Nanobody swaps against a putative bacterial integron gene cassette protein

Target sequence: MPKIVVTPVFPILESVISRFYGQGALSPTRKHDDIWLEIEQSYELPDLRKILLELQALQSLDDNDLLNLWSKNSAYDFQAPIDARNFFKFFTRWIHSAVHVA

Starting nanobody: QVQLQESGGGLVQAGGSLRLSCAASGRTSSLIGMAWFRQTPGKEREFVAAIDWSDGITLYADSVKGRLTISRGNAKNTVSLQMNVLKPDDTAVYYCAAYLFEDGDLSIYWGQGTQVTVSS

Here is the predicted structure of the unmutated complex.
Amino acid sequence: MPKIVVTPVFPILESVISRFYGQGALSPTRKHDDIWLEIEQSYELPDLRKILLELQALQSLDDNDLLNLWSKNSAYDFQAPIDARNFFKFFTRWIHSAVHVA
Amino acid sequence: QVQLQESGGGLVQAGGSLRLSCAASGRTSSLIGMAWFRQTPGKEREFVAAIDWSDGITLYADSVKGRLTISRGNAKNTVSLQMNVLKPDDTAVYYCAAYLFEDGDLSIYWGQGTQVTVSS
């Protein structure tokens, strides 16, 4: 049966998570910073700005909304909603730095 | 450190229009974006629209695309939400948010909200 696909509120961010956080993305030698660098290098500045805008809007929502977005789009789980909040806080810091180089 | 003042809410008939406005004041030099959210009693806060403060890129929830338009206002650090073809489901308290990047992190400031009521 075909499923009706609801257009996500954060389409670029969801696509980024799905693309870069599949199985095997993390390992003893490959950490979040390595993945975030790869993301930064894979997108042009206008798309990085769109990702940042989506991150701002996402972080305005409850911790459970962050966890749900992560769980829907990645091969990885967080143990608690606060862990999702912390991930997106640091990811936002990284993307902001990439867009607003001093 | 940042204060937000919303205005423009009220009662309107279905199919009608309203224009919400929000002005940010205080320490706004690191403002990077503004947004509108809404909340109905008994439900979770819902994203409506956001705008990037540098290049004006916009983001909309699917439920409002084509009917609501976020834009920068003419006044300094002001955002507007033009609301057209309003439906009873649009009834909510609408909150303005401002995003600043302070001390290496995102800070989020909220207004007190403005009530929009759409009668059938």

The site is mostly helical, running along target residues R49 to S60 and across to R93 and H96. Numbering is sequential along each chain, with no antibody scheme. Swapped positions belong to the binder, and the residues they touch belong to the target. All structures and binding effects here are computed and would need confirming by experiment.

1. Is affinity likely to rise or fall with I to L at position 32, D to E at 52 and I to L at 108? I32 (CDR1) rests on target Q56, D52 (CDR2) grazes L53, and I108 (CDR3) meets Q59. It is predicted to fall sharply. No reliable pose emerges, so contacts cannot explain why these conservative swaps fail.

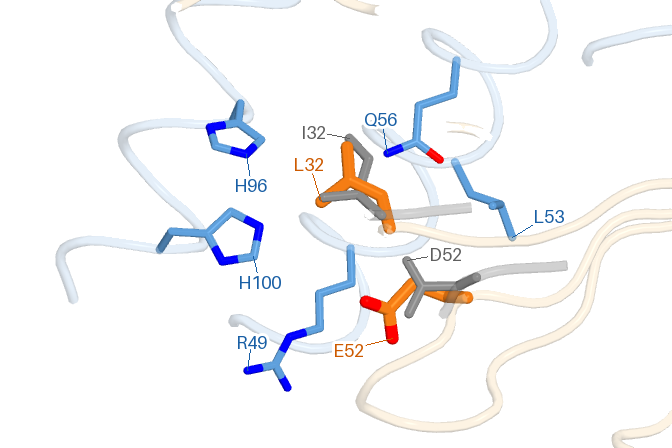
I to L at 32 and D to E at 52, old side chains gray and new orange, with target R49, L53 and Q56 in blue. Only one of the repeated predictions is pictured each time, with dashes for its possible hydrogen bonds; the description keeps to bonds found in a majority of the models.

2. Would you keep I to L at both 57 and 108? I57 (CDR2) lies against target R49 and K50, and I108 against Q59. Drop them; predicted binding suffers badly, with no dependable pose. Leucine branches farther from the backbone than isoleucine, so shape may matter.

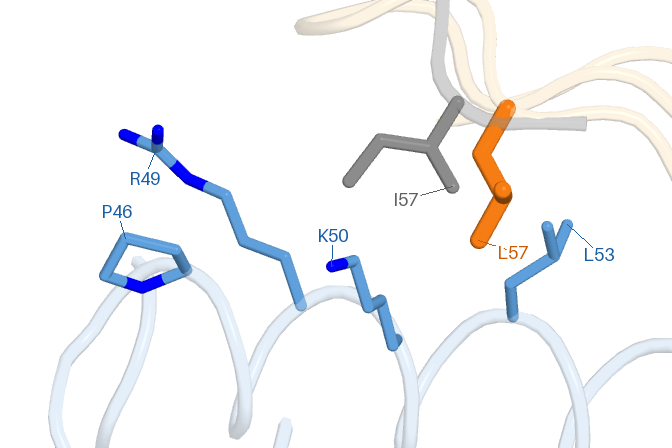
I to L at 57, with target P46, R49 and K50.

3. Is D to N at 55, T to S at 58 and L to M at 106 a downgrade? In CDR2, D55 forms a salt bridge with target R49 and T58 brushes L53; L106 (CDR3) touches Q56 and Q59. Yes, a large predicted downgrade. S58 and M106 keep those contacts, but N55 hardly reaches R49. Losing the bridge without compensation may contribute.

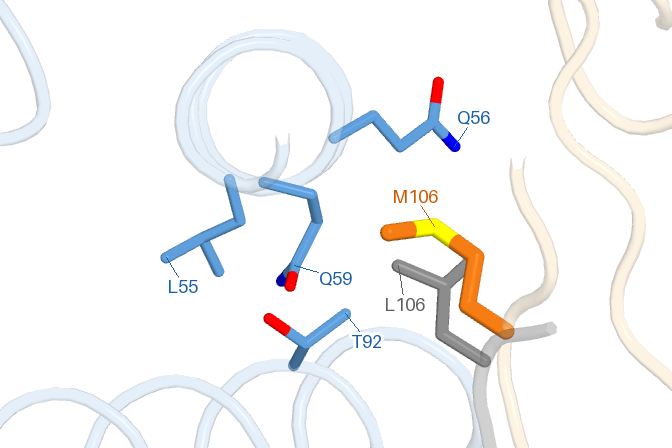
L to M at 106, with target Q56 and Q59.

4. Does D to I at 52, Y to N at 99 and F to G at 101 outperform the best design so far? D52 grazes target L53. In CDR3, Y99 contacts Q56 and hydrogen-bonds to S60, while F101 leans on H96. No, it is predicted to underperform greatly and finds no settled pose. Removing two rings plausibly strips away packing surface.

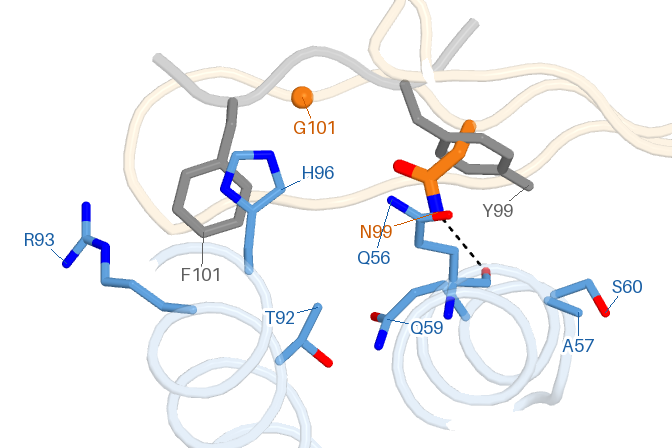
Y to N at 99 and F to G at 101, with target Q56, S60 and H96.

5. Should D to F at 55 and F to D at 101 gain or lose affinity? D55 pairs with target R49, and F101 with H96. A heavy loss is expected, and the pose is uncertain. A salt bridge and a ring contact are given up together, and either could matter.

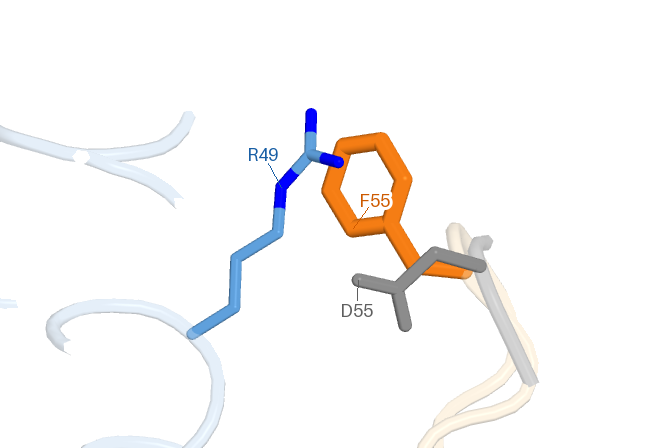
D to F at 55, laid onto the earlier pose, with target R49.

6. Would you keep Y to A at 99, F to G at 101 and I to L at 108? The originals cover target Q56, S60, H96 and Q59. Drop them; modelled binding is far weaker, with no credible pose. Alanine and glycine probably cannot fill the space the rings leave.

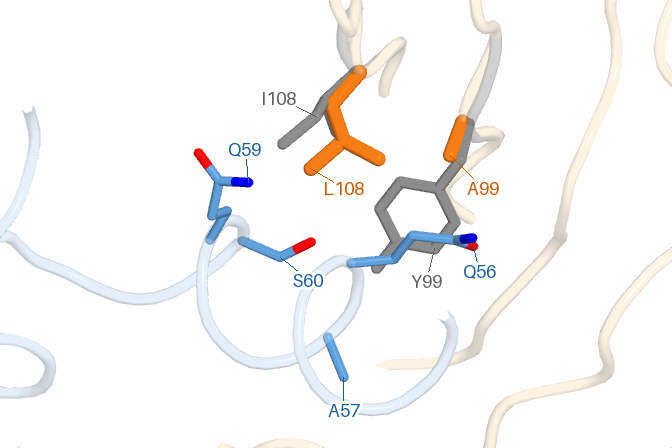
I to L at 108 and Y to A at 99, laid onto the earlier pose, with target Q56, Q59 and S60.

7. Is A to Y at 50 with G to M at 104 a downgrade? A50 (CDR2) sits against target L53, and the backbone of G104 (CDR3) hydrogen-bonds to R93. Yes, a steep one by prediction, without a trustworthy pose. Tyrosine may crowd L53, though its effect is not isolated.

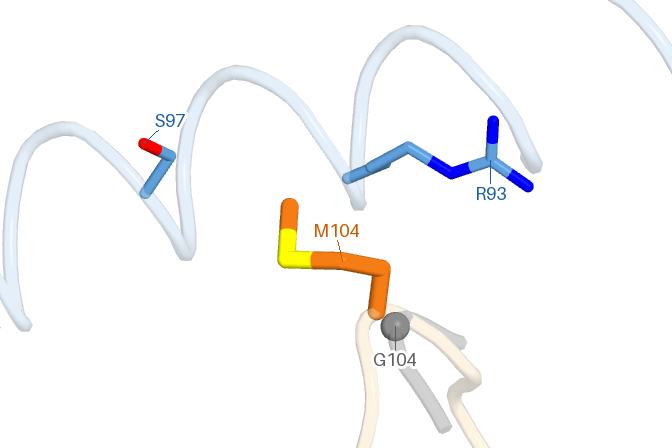
G to M at 104, laid onto the earlier pose, with target R93 and S97.

8. Does D to E at 55 with Y to P at 99 beat the best design so far? D55 bridges to target R49; Y99 touches Q56 and S60. No, predicted binding is far poorer, and no firm pose appears. Glutamate keeps the charge, but proline removes the ring's reach and may distort CDR3.

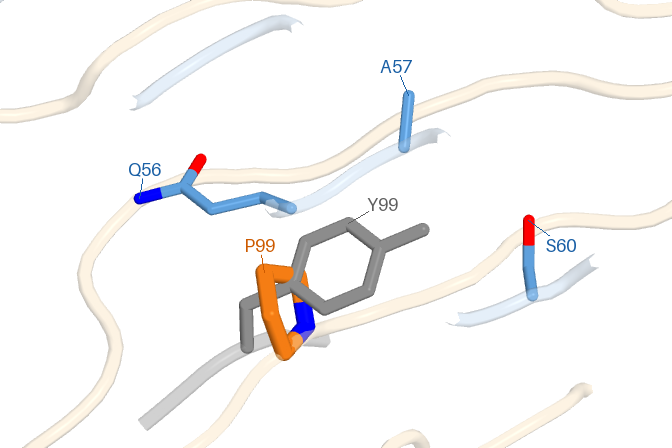
Y to P at 99, with target Q56, A57 and S60.

9. Which way does affinity go with I to F at 51, F to Y at 101 and D to Q at 105? I51 (CDR2) skims target L53, F101 meets H96, and D105 (CDR3) forms a salt bridge with R93. It is predicted to drop steeply, leaving the pose unresolved. Neutralizing the partner of R93 is one possible cause.

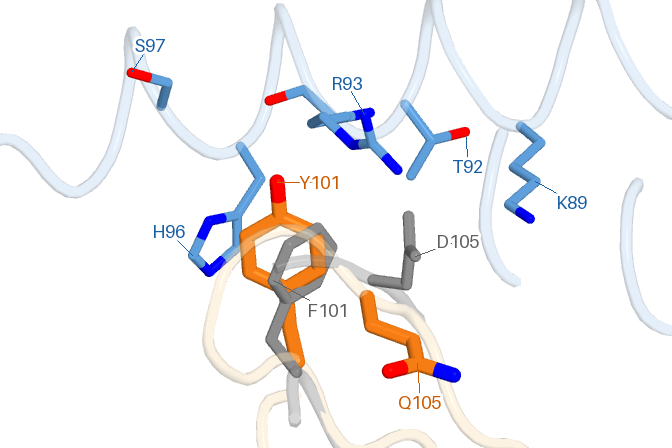
F to Y at 101 and D to Q at 105, laid onto the earlier pose, with target R93 and H96.

10. Would you keep Y to R at 99 and D to G at 105? Y99 contacts target Q56 and S60, and D105 pairs with R93. Drop them; computed binding suffers severely, with no convincing pose. Adding a positive charge while removing an acid probably suits this arginine-bearing site poorly.

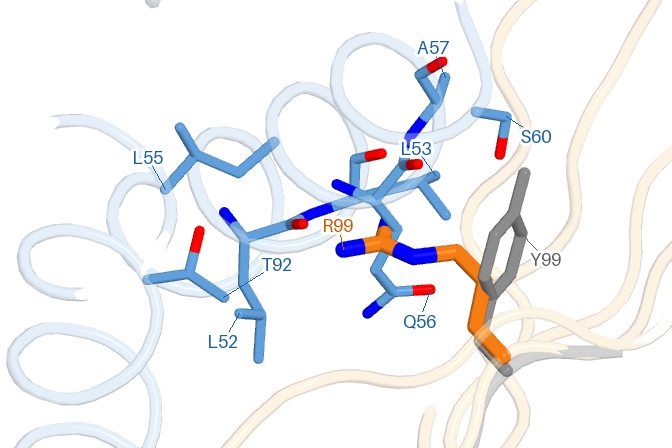
Y to R at 99, laid onto the earlier pose, with target L53, Q56 and S60.

11. Is A to Y at 50 with T to N at 58 a step down? Both originals touch target L53, T58 only lightly. Yes, a large predicted step down, with no reliable pose. Both mutants carrying Y50 lose, suggesting limited room there.

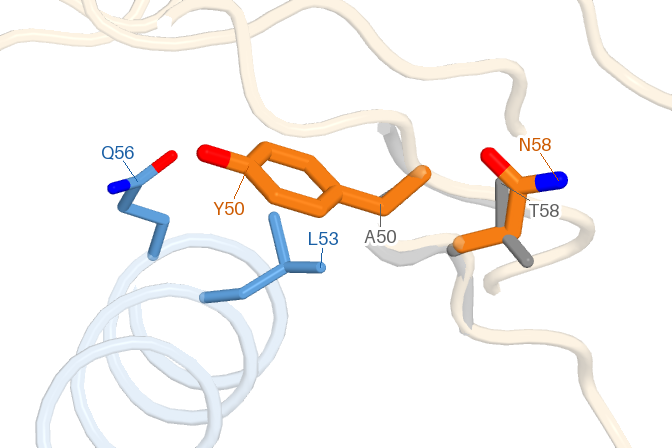
A to Y at 50 and T to N at 58, laid onto the earlier pose, with target L53 and Q56.

12. Does D to Q at 55 with L to F at 106 outperform the best design so far? D55 bridges to target R49, and L106 rests on Q56 and Q59. Yes, it is predicted to bind better, and both swaps are carried forward. F106 reaches target T92, R93 and H96, where a broad ring plausibly covers more surface. Q55 lies along R49, while binder D52 takes over the salt bridge. Binder I57 also gains target P46, and Y99 gains L53. Neither swap can claim sole credit.

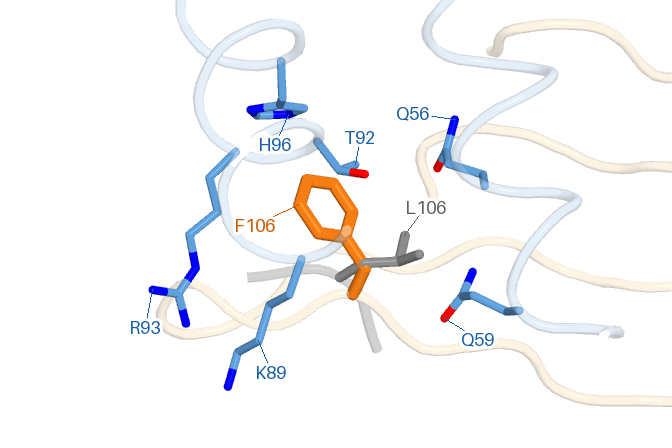
L to F at 106, with target T92, R93 and H96.

13. Is affinity likely to rise or fall with S to T at 54 and Y to H at 99? S54 (CDR2) now hydrogen-bonds to target R49, and Y99 covers L53, Q56 and A57. A large fall is predicted, with no secure pose. Histidine's smaller, polar ring may suit this partly hydrophobic patch poorly.

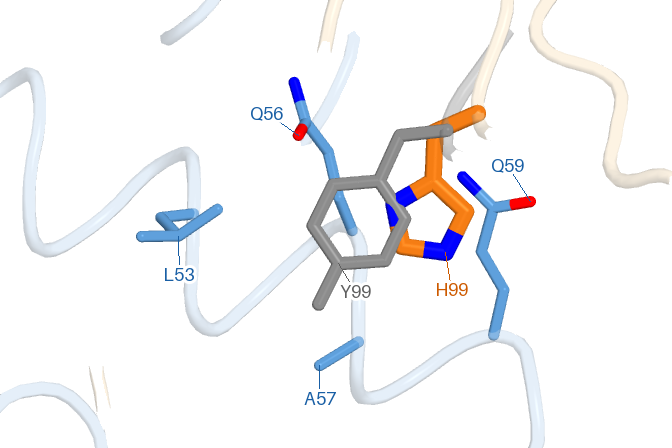
Y to H at 99, with target L53, Q56 and A57.

14. Would you keep F to Y at 106 and I to V at 108? F106 nestles against target T92, R93 and H96; I108 touches Q59. Drop them; predicted binding weakens greatly and the pose is in doubt. The added hydroxyl may not fit, or valine may be too short.

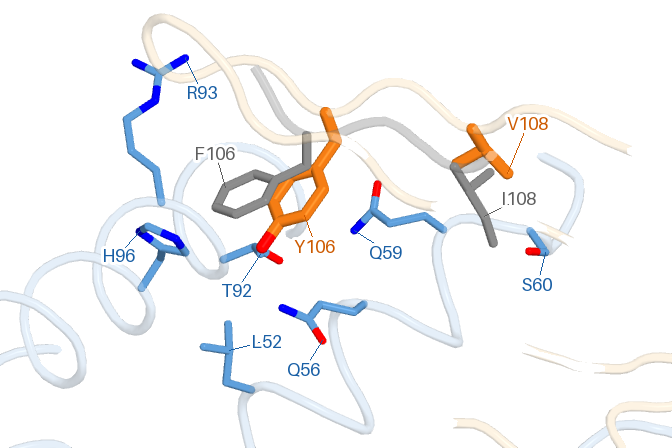
F to Y at 106 and I to V at 108, with target Q59, T92, R93 and H96.

15. Is F to Y at 106 with S to R at 107 a downgrade? F106 contacts target T92, R93 and H96, and the backbone of S107 (CDR3) hydrogen-bonds to Q59. Yes, a severe predicted downgrade, with no dependable pose. This second loss with Y106 casts suspicion on the hydroxyl without isolating it.

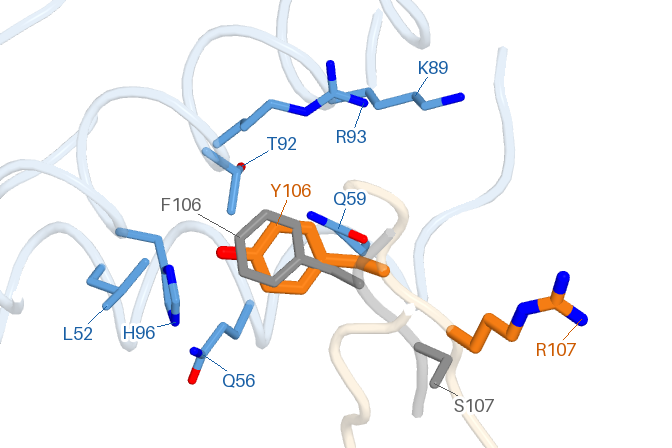
F to Y at 106 and S to R at 107, with target Q59, T92, R93 and H96.

16. Does F to L at 106 with I to L at 108 beat the best design so far? F106 lies on target T92, R93 and H96, and I108 on Q59. No, it is predicted to underperform, though less drastically than the other losing mutants. The pose shifts: L106 returns to Q56 and Q59, L108 only grazes Q59, and binder Y99 loses target L53. Leucine apparently cannot match the ring's reach.

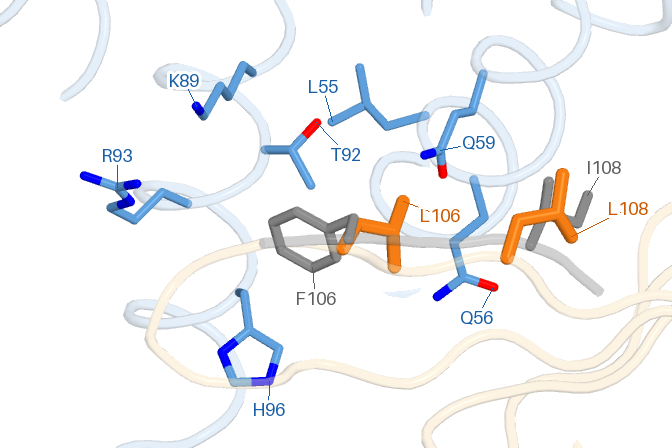
F to L at 106 and I to L at 108, with target Q56, Q59, T92 and H96.

17. Should I to T at 32, Y to F at 99 and G to R at 104 gain or lose affinity? I32 touches target Q56, Y99 covers L53, Q56 and A57, and the G104 backbone bonds to R93. A gain is predicted, and all three are carried forward. T32 hydrogen-bonds to Q56, and F99 keeps the ring's contacts. R104 retains the backbone bond, though it puts a positive charge near R93. Binder F106 gains target L52 and F47 gains F10, while I57 loses P46. A polar partner for Q56 and a more hydrophobic ring may help, but their shares are unknown.

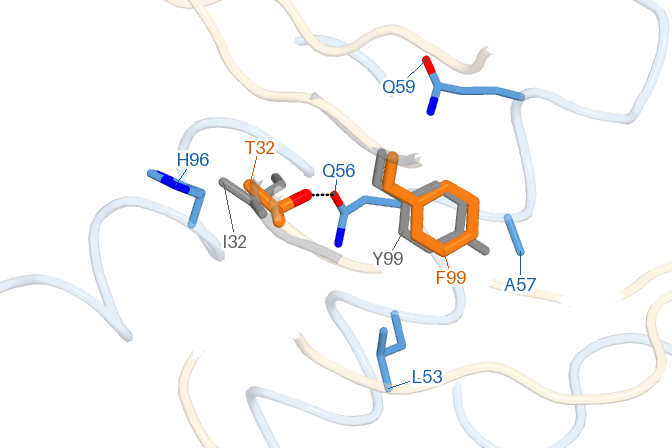
Y to F at 99 and I to T at 32, with target L53, Q56 and A57.

18. Would you keep D to I at 52 and F to G at 101? D52 bridges to target R49 and touches L53; F101 leans on H96. Drop them; modelled binding suffers badly, with no settled pose. Isoleucine cannot pair with arginine, and glycine probably leaves H96 less covered.

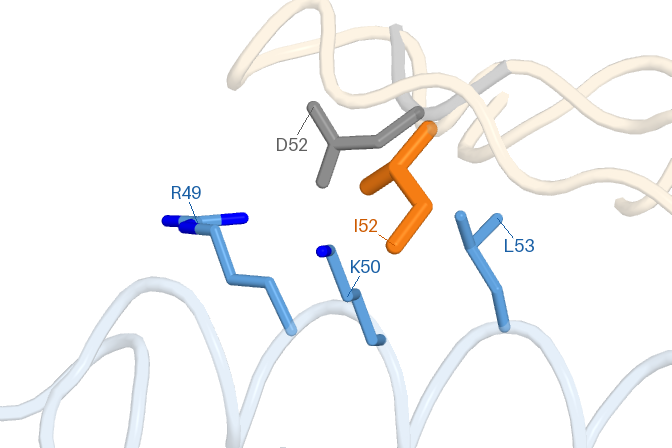
D to I at 52, laid onto the earlier pose, with target R49, K50 and L53.

19. Is S to N at 107 with I to V at 108 a downgrade? Both originals contact target Q59, S107 through a backbone hydrogen bond. Yes, a large predicted downgrade. V108 still touches Q59, but N107 makes no lasting contact, and binder F106 loses target L52 and R93. The swaps may unsettle the loop that positions this ring.

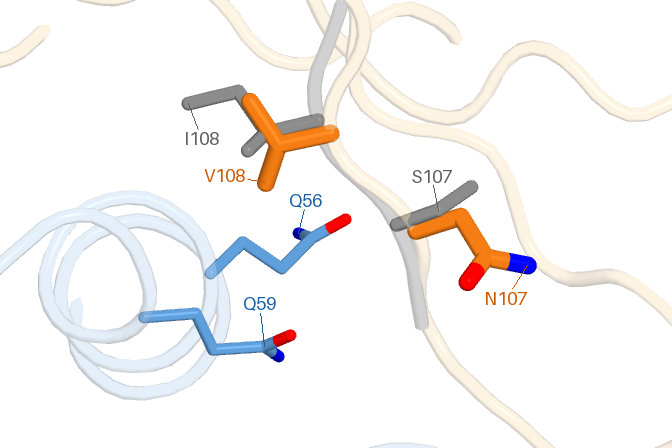
I to V at 108 and S to N at 107, with target Q56 and Q59.

The best design overall is mutant 17, with T32, Q55, F99, R104 and F106. It has a confidently modelled interface and is predicted to bind far better than the start.

Final sequence: QVQLQESGGGLVQAGGSLRLSCAASGRTSSLTGMAWFRQTPGKEREFVAAIDWSQGITLYADSVKGRLTISRGNAKNTVSLQMNVLKPDDTAVYYCAAFLFEDRDFSIYWGQGTQVTVSS

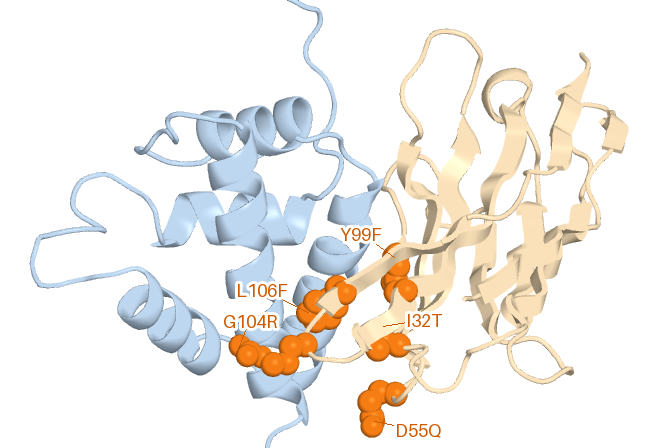
The final complex, target pale blue and binder pale orange, with side chains changed from the start as orange spheres.

The predictions favor three phenylalanines in CDR3: F99 over target L53, Q56 and A57, F101 on H96, and F106 among L52, Q56, T92, R93 and H96. They favor an acid for each of two target arginines, with binder D52 at R49, supported by S54 and Q55, and binder D105 at R93. Polar T32 meets target Q56, S107 and I108 hold Q59, and a small A50 sits against L53. Binder I57 and L59 and framework F37, F47 and W110 supply further packing.

The predictions argue against losing the rings at 99 and 101, leaving either arginine unpaired, tyrosine at 50 or 106, and leucine or valine at 108. Every swap came with others, so these preferences are inferred from combinations.